Client: The target is a phasin protein from Paraburkholderia: MTEDKSPLPQALEVPASDQLLDSILEKAATAAQRTVEQFAKLASLARAIEQCNSSPARRAKLLFAFEEIAASAEANARLDAEFFQGLRNGQILKRELRRAHYEHVEADADSEVTILAPSTMTRH

The starting minibinder is: QRLQRVIRRLEKRAEIAKDFLLKIEQLEESAKEKGPDGGDDSEDEREEIREVALEIFGPFIEMVSVPAEDIPEARPAVSKMSSS

Structure prediction before any mutation:
Amino acid sequence: MTEDKSPLPQALEVPASDQLLDSILEKAATAAQRTVEQFAKLASLARAIEQCNSSPARRAKLLFAFEEIAASAEANARLDAEFFQGLRNGQILKRELRRAHYEHVEADADSEVTILAPSTMTRH
Amino acid sequence: QRLQRVIRRLEKRAEIAKDFLLKIEQLEESAKEKGPDGGDDSEDEREEIREVALEIFGPFIEMVSVPAEDIPEARPAVSKMSSS
């Protein structure tokens, strides 16, 4: 049993890639369905407001409901954006960890050459 | 006028969301076809599917996240009623 990459920073939970893909697609479908429902509801309210040419009080009530649902839709969109932005950031981090792992393997191969001196090379 | 413009925007956004949902369902079908039967190539293909999904999310999220401009000004035609 030779040395392999035992000191993996996989102490973090790294779910199977199938689980990650399924989770992304499930969350995407849920967000899409919710968005369809919310915009359809807003459109229905806007039509009710357009068809309401009677009392201003009824129109004001419909406008209030419209604003309330629109605020909810905006809040949901913000949460969705934060979630998907987090997924994109996680994908970037995964690429950085994969790159660091490759450098660790490469550095391990070079460790017999003792080239750590230029490790202070600038940012890359 | 204004209200009709708002209705048209809302209906267009619902259509965009439906198109996005259709694309996600197509990605789910693609992932199912490549399921666990594939070898190492299937893992690369599933990663590609994930990258496509994340690419599609950006434009969708930006369009959904348009703030106050989509909310009609709810200035009450009824004057403010100050409570005592």
């Amino acid at each position: 049993m030779t040395e392999d990459k035992s000191p993996l920073p996989q102490a973090l939970e790294v779910p199977a890639s199938d689980q990650l893909l399924d989770s992304i697609l499930e969350k995407a479908a849920t967000a899409a369905q919710r968005t369809v429902e919310q915009f359809a509801k807003l459109a229905s309210l806007a039509r009710a407001i357009e068809q309401c040419n009677s009392s201003p009080a009824r129109r004001a009530k419909l406008l209030f409901a419209f604003e309330e649902i629109a605020a909810s839709a905006e809040a949901n969109a913000r949460l969705d954006a934060e979630f998907f932005q987090g997924l994109r950031n996680g994908q970037i981090l995964k690429r950085e960890l994969r790159r660091a792992h490759y450098e660790h393997v490469e550095a391990d191969a070079d460790s017999e050459v003792t080239i750590l001196a230029p490790s202070t090379m600038t940012r890359h | 006028q204004r209200l009709q413009r708002v209705i048209r925007r809302l209906e267009k956004r619902a259509e965009i969301a439906k198109d996005f949902l259709l694309k996600i369902e197509q990605l789910e079908e693609s992932a199912k076809e490549k399921g666990p039967d594939g070898g190492d190539d299937s893992e690369d293909e599933r990663e590609e599917i994930r990258e496509v999904a994340l690419e599609i999310f950006g434009p969708f999220i930006e369009m959904v996240s348009v703030p106050a401009e989509d909310i009609p000004e709810a200035r009450p035609a009824v004057s403010k009623m100050s409570s005592s």

Consultant: Nothing here has been made or tested, so all structures and binding effects are predictions.

Client: Tighter or looser binding after E28R?

Consultant: Much tighter, by prediction, and it becomes the best design so far. On the binder's first helix, both Glu28 and Arg28 rest against target Leu25. Removing a negative charge near target Glu26 may help. Elsewhere, binder Glu51 gains a salt bridge to target Arg95.

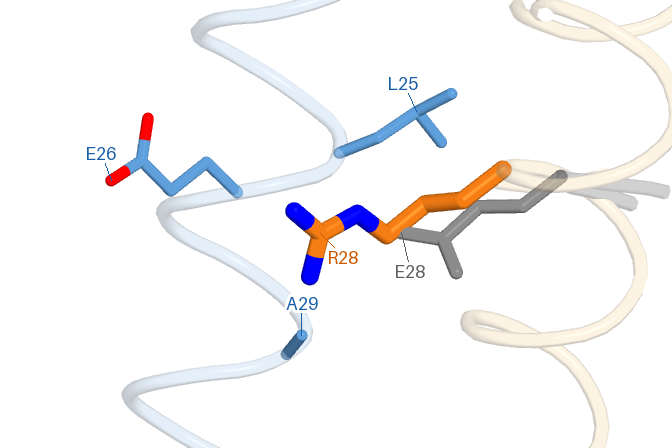
E28R beside target Leu25, Glu26 and Ala29, with the old side chain gray, the new one orange and target residues blue. The close-ups each come from a single predicted structure, whose polar contacts are dashed; the description keeps to bonds found in a majority of the models.

Client: Explain what E11M+E25K+E55L does.

Consultant: It impairs predicted binding, so Arg28 remains the only change. Binder Glu11, on the first helix, trades its salt bridge with target Arg47 for methionine contact with target Ala43. Binder positions 25 and 55 are marginal before and after. The lost charge pair is a plausible cause, though no swap is isolated.

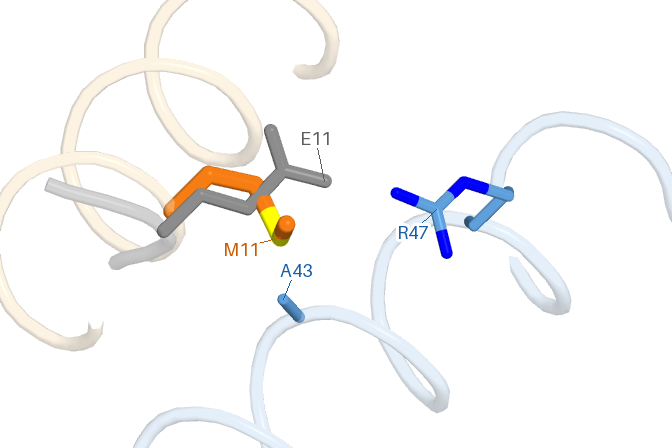
E11M with target Ala43 and Arg47.

Client: If the best design so far acquires F20W+I61V, which way does binding move?

Consultant: Downward, most likely, so neither stays. Binder Phe20 lies against target Ala32, whereas the bulkier tryptophan finds no lasting contact. On the second helix, binder Val61 sits closer to target Ala81 than isoleucine does, which apparently isn't enough to compensate.

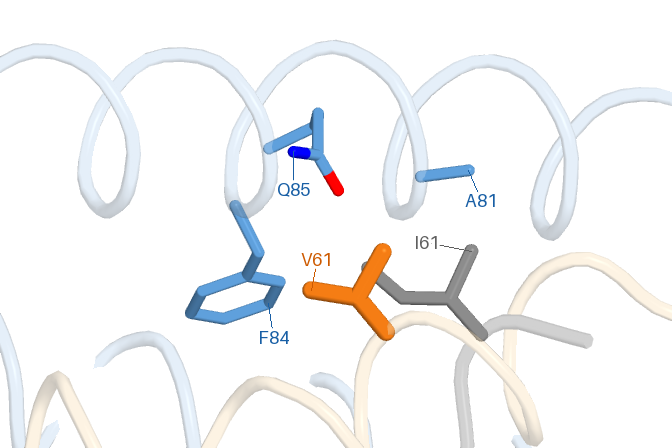
I61V with target Ala81, Phe84 and Gln85.

Client: Is binding lower or higher after Q4N+P36L?

Consultant: Higher, as modelled, and both carry forward. Near the binder's N-terminus, Asn4 preserves glutamine's hydrogen bond to target Glu50. Binder Leu36 gives up proline's contact with target Asp18, while binder Arg28 now reaches target Glu26. These contacts don't clearly explain the gain.

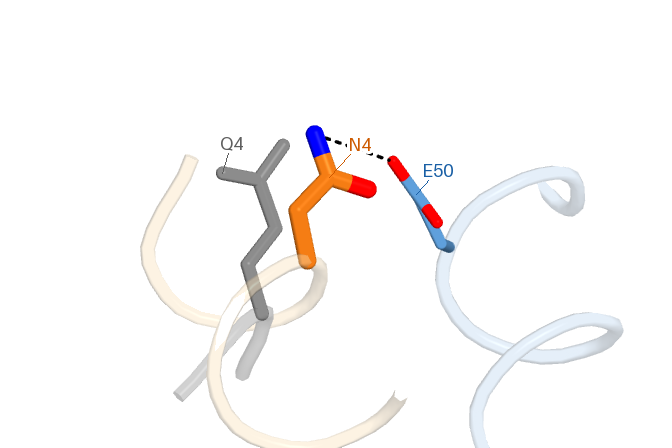
Q4N with target Glu50.

Client: Would you keep or drop L10S+G38S+V78M?

Consultant: Keep it; predicted binding improves. Binder Ser10 retains leucine's contacts with target Leu42 and Ala43 but not Phe66, which binder Val6 now meets. Binder Ser38, in the loop, and Met78 make no lasting contact. Binder Leu54 and Phe57 engage target Arg88, while Asn4 loses its hydrogen bond. No single swap can take the credit.

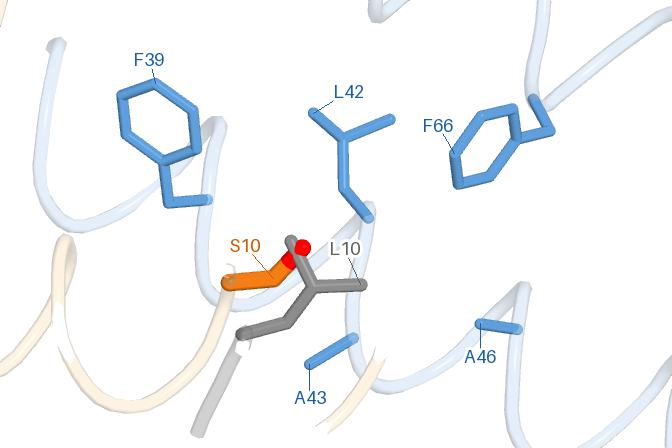
L10S with target Phe39, Leu42, Ala43, Ala46 and Phe66.

Client: Tighter or looser with S65R?

Consultant: Neither, really, in the predictions, so serine stays. Binder Ser65, on the second helix, only grazes target Ala81, while arginine forms a salt bridge with target Glu74. Losses elsewhere, including binder Glu47's hydrogen bond to target Gln91, may offset that.

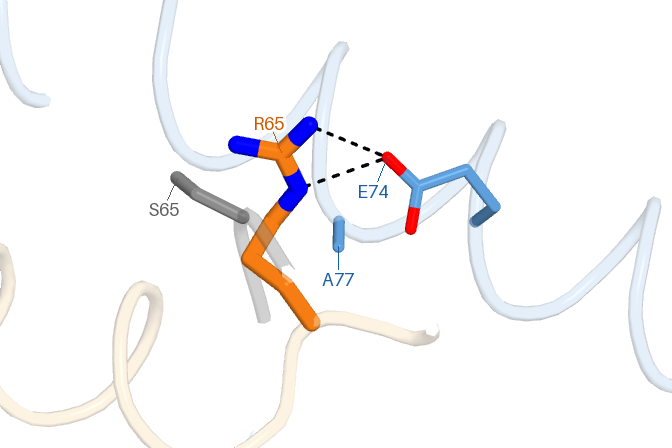
S65R with target Glu74 and Ala77, the old binder overlaid on the new pose.

Client: What does P67A do to binding?

Consultant: It enhances predicted binding and joins the best design so far. Binder Pro67 has no stable contact, and alanine just brushes target Phe39 and Ala77. Alanine suits a helix better, so the gain may come from how the second helix settles. Binder Ser10 also reaches target Phe39, and binder Arg46 switches its salt bridge from target Asp22 to Asp18.

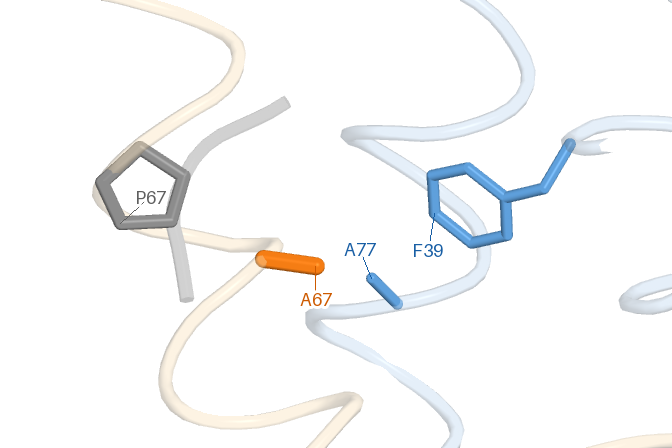
P67A with target Phe39 and Ala77.

Client: Suppose we add R75E. Where does binding go?

Consultant: Probably down, so we leave it out. Late in the second helix, binder Arg75 lies along target Glu67, Ala70 and Ala71, with salt bridges to Glu67 and Glu74. Glutamate loses all of this, presumably repelled by that acidic patch.

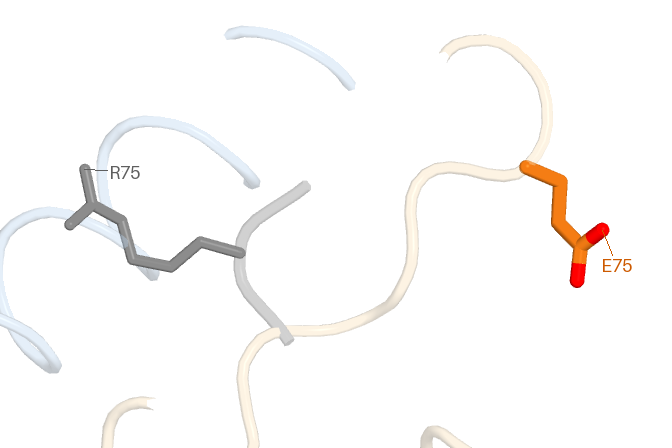
R75E, the old binder overlaid on the new pose, with no target residue near enough to draw.

Client: Lower or higher binding after F60L?

Consultant: Far lower, by prediction, and phenylalanine stays. Binder Phe60, midway along the second helix, spans target Ala31, Ala32, Thr35 and Phe84. With leucine, the binder can't be placed reliably. The broad ring seems necessary to cover those small side chains and reach the target's phenylalanine.

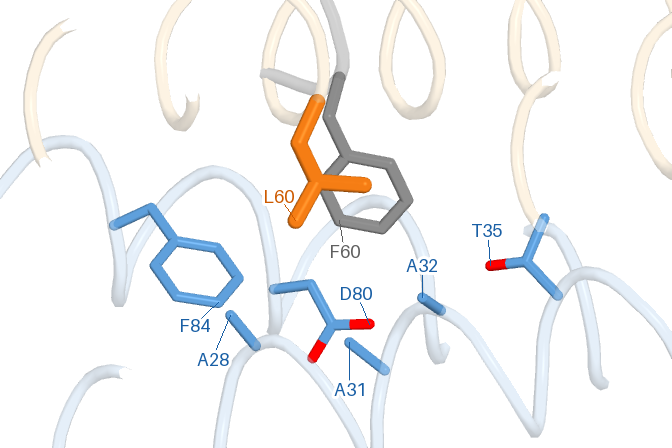
F60L with target Ala28, Ala31, Ala32, Thr35, Asp80 and Phe84.

Client: Keep or drop R46L?

Consultant: Drop it; predicted binding suffers badly. Early in the second helix, binder Arg46 leans on target Leu21 and pairs with target Asp18. The variant has no dependable bound arrangement. Leucine offers a greasy surface but lacks the reach and charge that this spot appears to need.

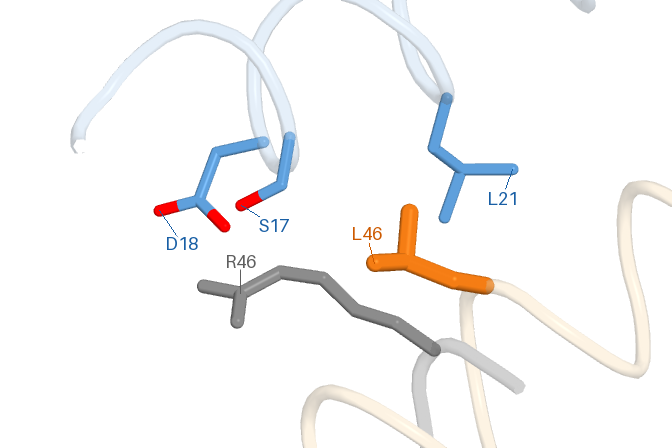
R46L with target Ser17, Asp18 and Leu21, the variant overlaid on the earlier design's pose.

Client: Is binding tighter or looser with I61D?

Consultant: Much looser, as computed, so it is discarded. Binder Ile61 nestles against target Phe84, Gln85 and Arg88, and aspartate leaves the placement uncertain. Burying a charge beside an aromatic ring is probably too costly, even with an arginine nearby.

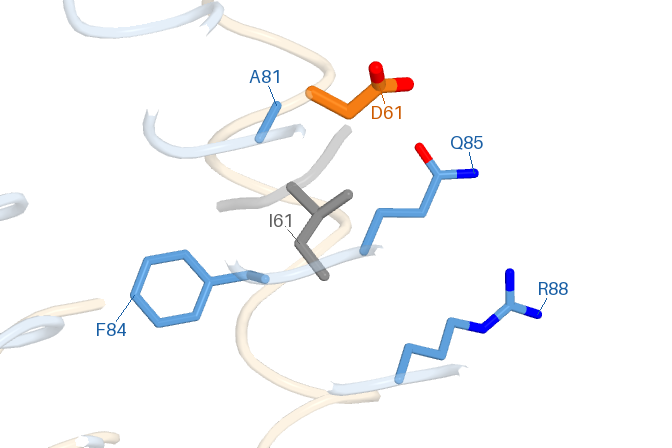
I61D with target Ala81, Phe84, Gln85 and Arg88.

Client: Explain the effect of R75F.

Consultant: It leaves predicted binding about unchanged, and arginine stays. The binder's Phe75 still covers target Glu67, Ala70 and Ala71, without either salt bridge. That suggests surface contact can stand in for charge pairing here.

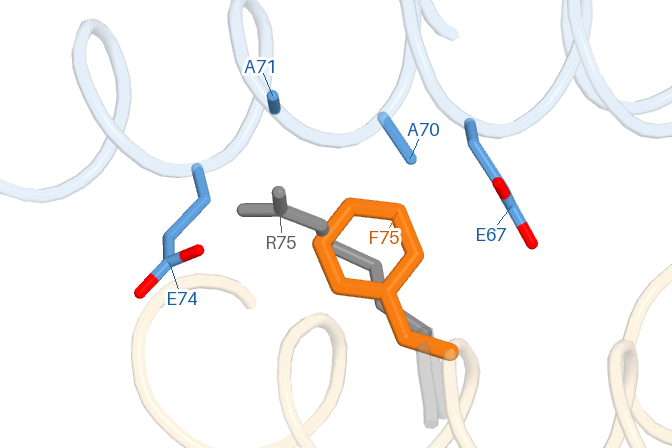
R75F with target Glu67, Ala70, Ala71 and Glu74.

Client: Which direction would binding take with A17G+R50S+F60L?

Consultant: Sharply downward, most likely, so none is adopted. Binder Gly17 loses alanine's close fit against target Thr35 and Val36. Binder Ser50 lacks arginine's hydrogen bond to the backbone of target Ser17. Binder Leu60 touches target Ala28 and Phe84 but leaves Ala31, Ala32 and Thr35. F60L is damaging alone, so the other swaps' share is unclear.

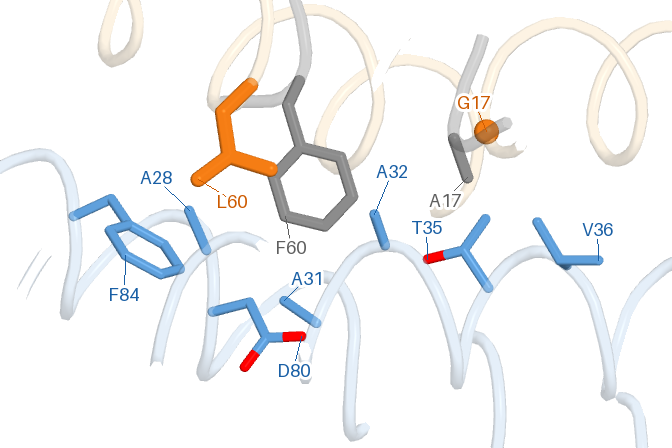
F60L and A17G with target Ala28, Ala31, Ala32, Thr35, Val36, Asp80 and Phe84.

Client: Does V64G+S65R make binding lower or higher?

Consultant: Far lower, in the model, and we set it aside. Binder Val64 fits against target Ala77, Asp80 and Ala81, whereas glycine hardly reaches Ala77 and may loosen the helix. Binder Arg65 finds no steady partner this time. S65R alone is neutral in an earlier design, which points toward the glycine.

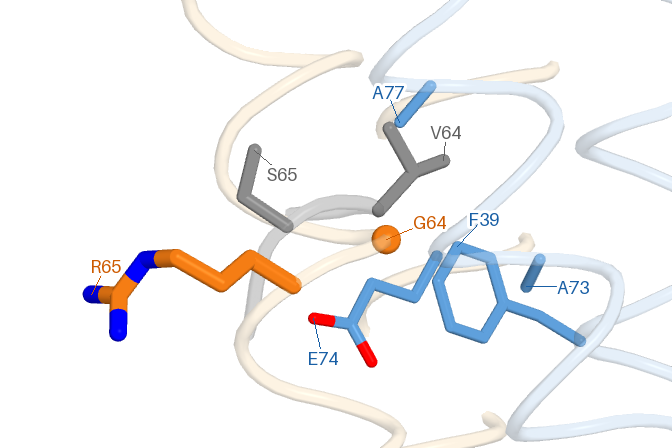
V64G+S65R with target Phe39, Ala73, Glu74 and Ala77, the old binder overlaid on the new pose.

Client: Would you keep R75K or drop it?

Consultant: Either way; predicted binding doesn't shift, so arginine remains. Binder Lys75 holds on only to target Ala70 and forms no salt bridge. With phenylalanine also tolerated, glutamate's penalty here looks more like repulsion than the loss of essential bridges.

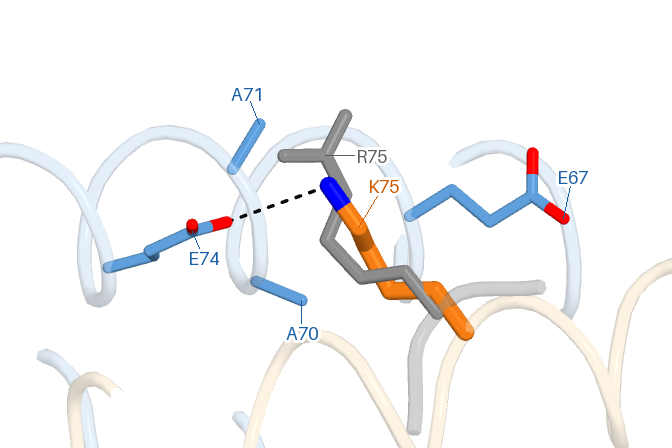
R75K with target Glu67, Ala70, Ala71 and Glu74.

Client: Tighter or looser after V64F+A68F?

Consultant: Much looser, by prediction, so both are left out. Binder Phe64 keeps target Ala77 and reaches Thr35, but loses Asp80 and Ala81. Binder Phe68 meets target Glu74 in place of alanine's Ala77 and Arg78. Binder Ile71 and Arg75 also lose contacts, suggesting that one or both rings crowd the helices apart.

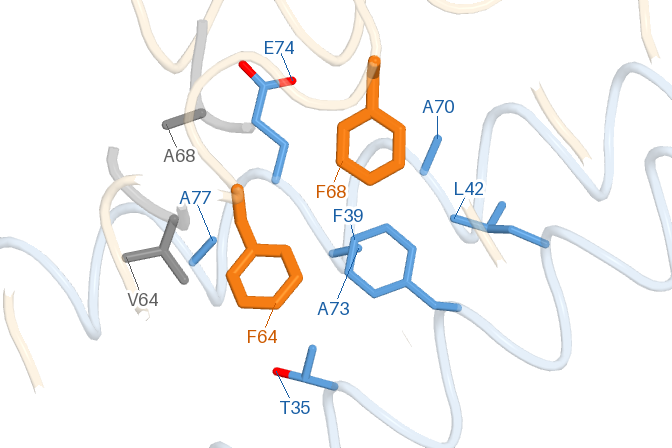
V64F+A68F with target Thr35, Phe39, Leu42, Ala70, Ala73, Glu74 and Ala77.

Client: What does R28K do?

Consultant: It leaves modelled binding essentially unchanged, so Arg28 stays. Binder Lys28 keeps the contact with target Leu25 and adds a salt bridge to target Glu26. Either long, positive side chain seems to serve.

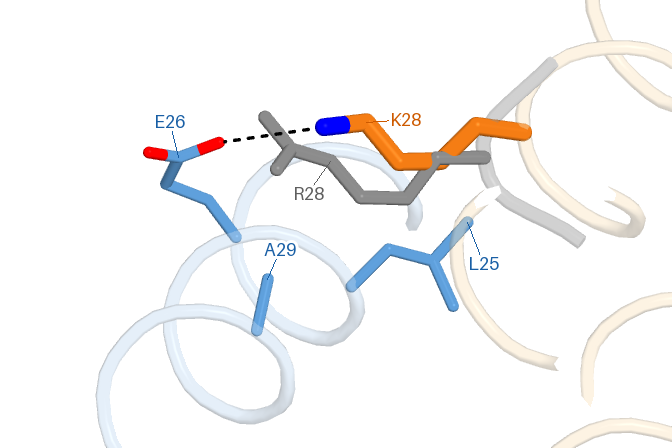
R28K with target Leu25, Glu26 and Ala29.

Client: If the best design so far takes on F57Y, where does binding move?

Consultant: Steeply downward, most likely, and it isn't kept. Binder Phe57, on the second helix, sits among target Ile24, Ala28 and Phe84. Tyrosine hydrogen-bonds to target Asp80 but leaves Ile24 and Ala28. The pose shifts, and binder Phe60 loses target Phe84. Satisfying the hydroxyl appears to cost the hydrophobic fit.

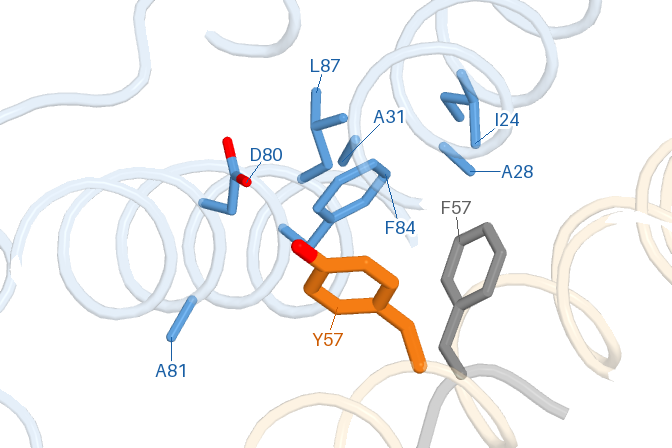
F57Y with target Ile24, Ala28, Ala31, Asp80, Ala81, Phe84 and Leu87.

Client: Which design is best overall?

Consultant: The one carrying Q4N+L10S+E28R+P36L+G38S+P67A+V78M, which is predicted to bind far better than the start, with a confidently modelled interface: QRLNRVIRRSEKRAEIAKDFLLKIEQLRESAKEKGLDSGDDSEDEREEIREVALEIFGPFIEMVSVAAEDIPEARPAMSKMSSS

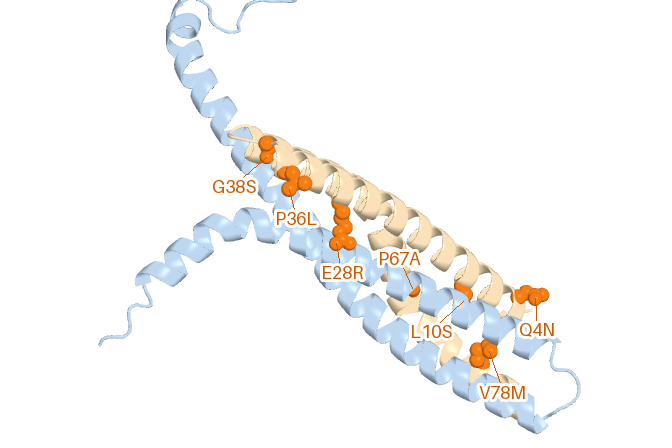
The final complex, with the target pale blue, the binder pale orange and side chains that differ from the start as orange spheres.

Client: So what does this target want from a binder?

Consultant: The predictions favor a hydrophobic core on the binder's second helix: phenylalanines at 57 and 60 and isoleucine at 61, gathered around target Phe84 and the alanine-rich helix nearby. Compact side chains look best at binder 64 and 68, facing target Ala77, and alanine is preferred to proline at 67.

Around that core, they favor binder Arg46 against target Asp18 and Leu21, and arginine or lysine at binder 28 near target Leu25 and Glu26. Binder Glu11, Ala17 and Phe20 are worth preserving, though that evidence comes only from combined swaps. Binder 75 accepts arginine, lysine or phenylalanine.

They disfavor glutamate at binder 28 or 75, a smaller side chain at 60, and a hydroxyl at 57 or a negative charge at 61. Glycine at 64 and paired rings at 64 and 68 also look risky. An extra salt bridge or hydrogen bond is no guarantee of better predicted binding, especially if it disturbs the core.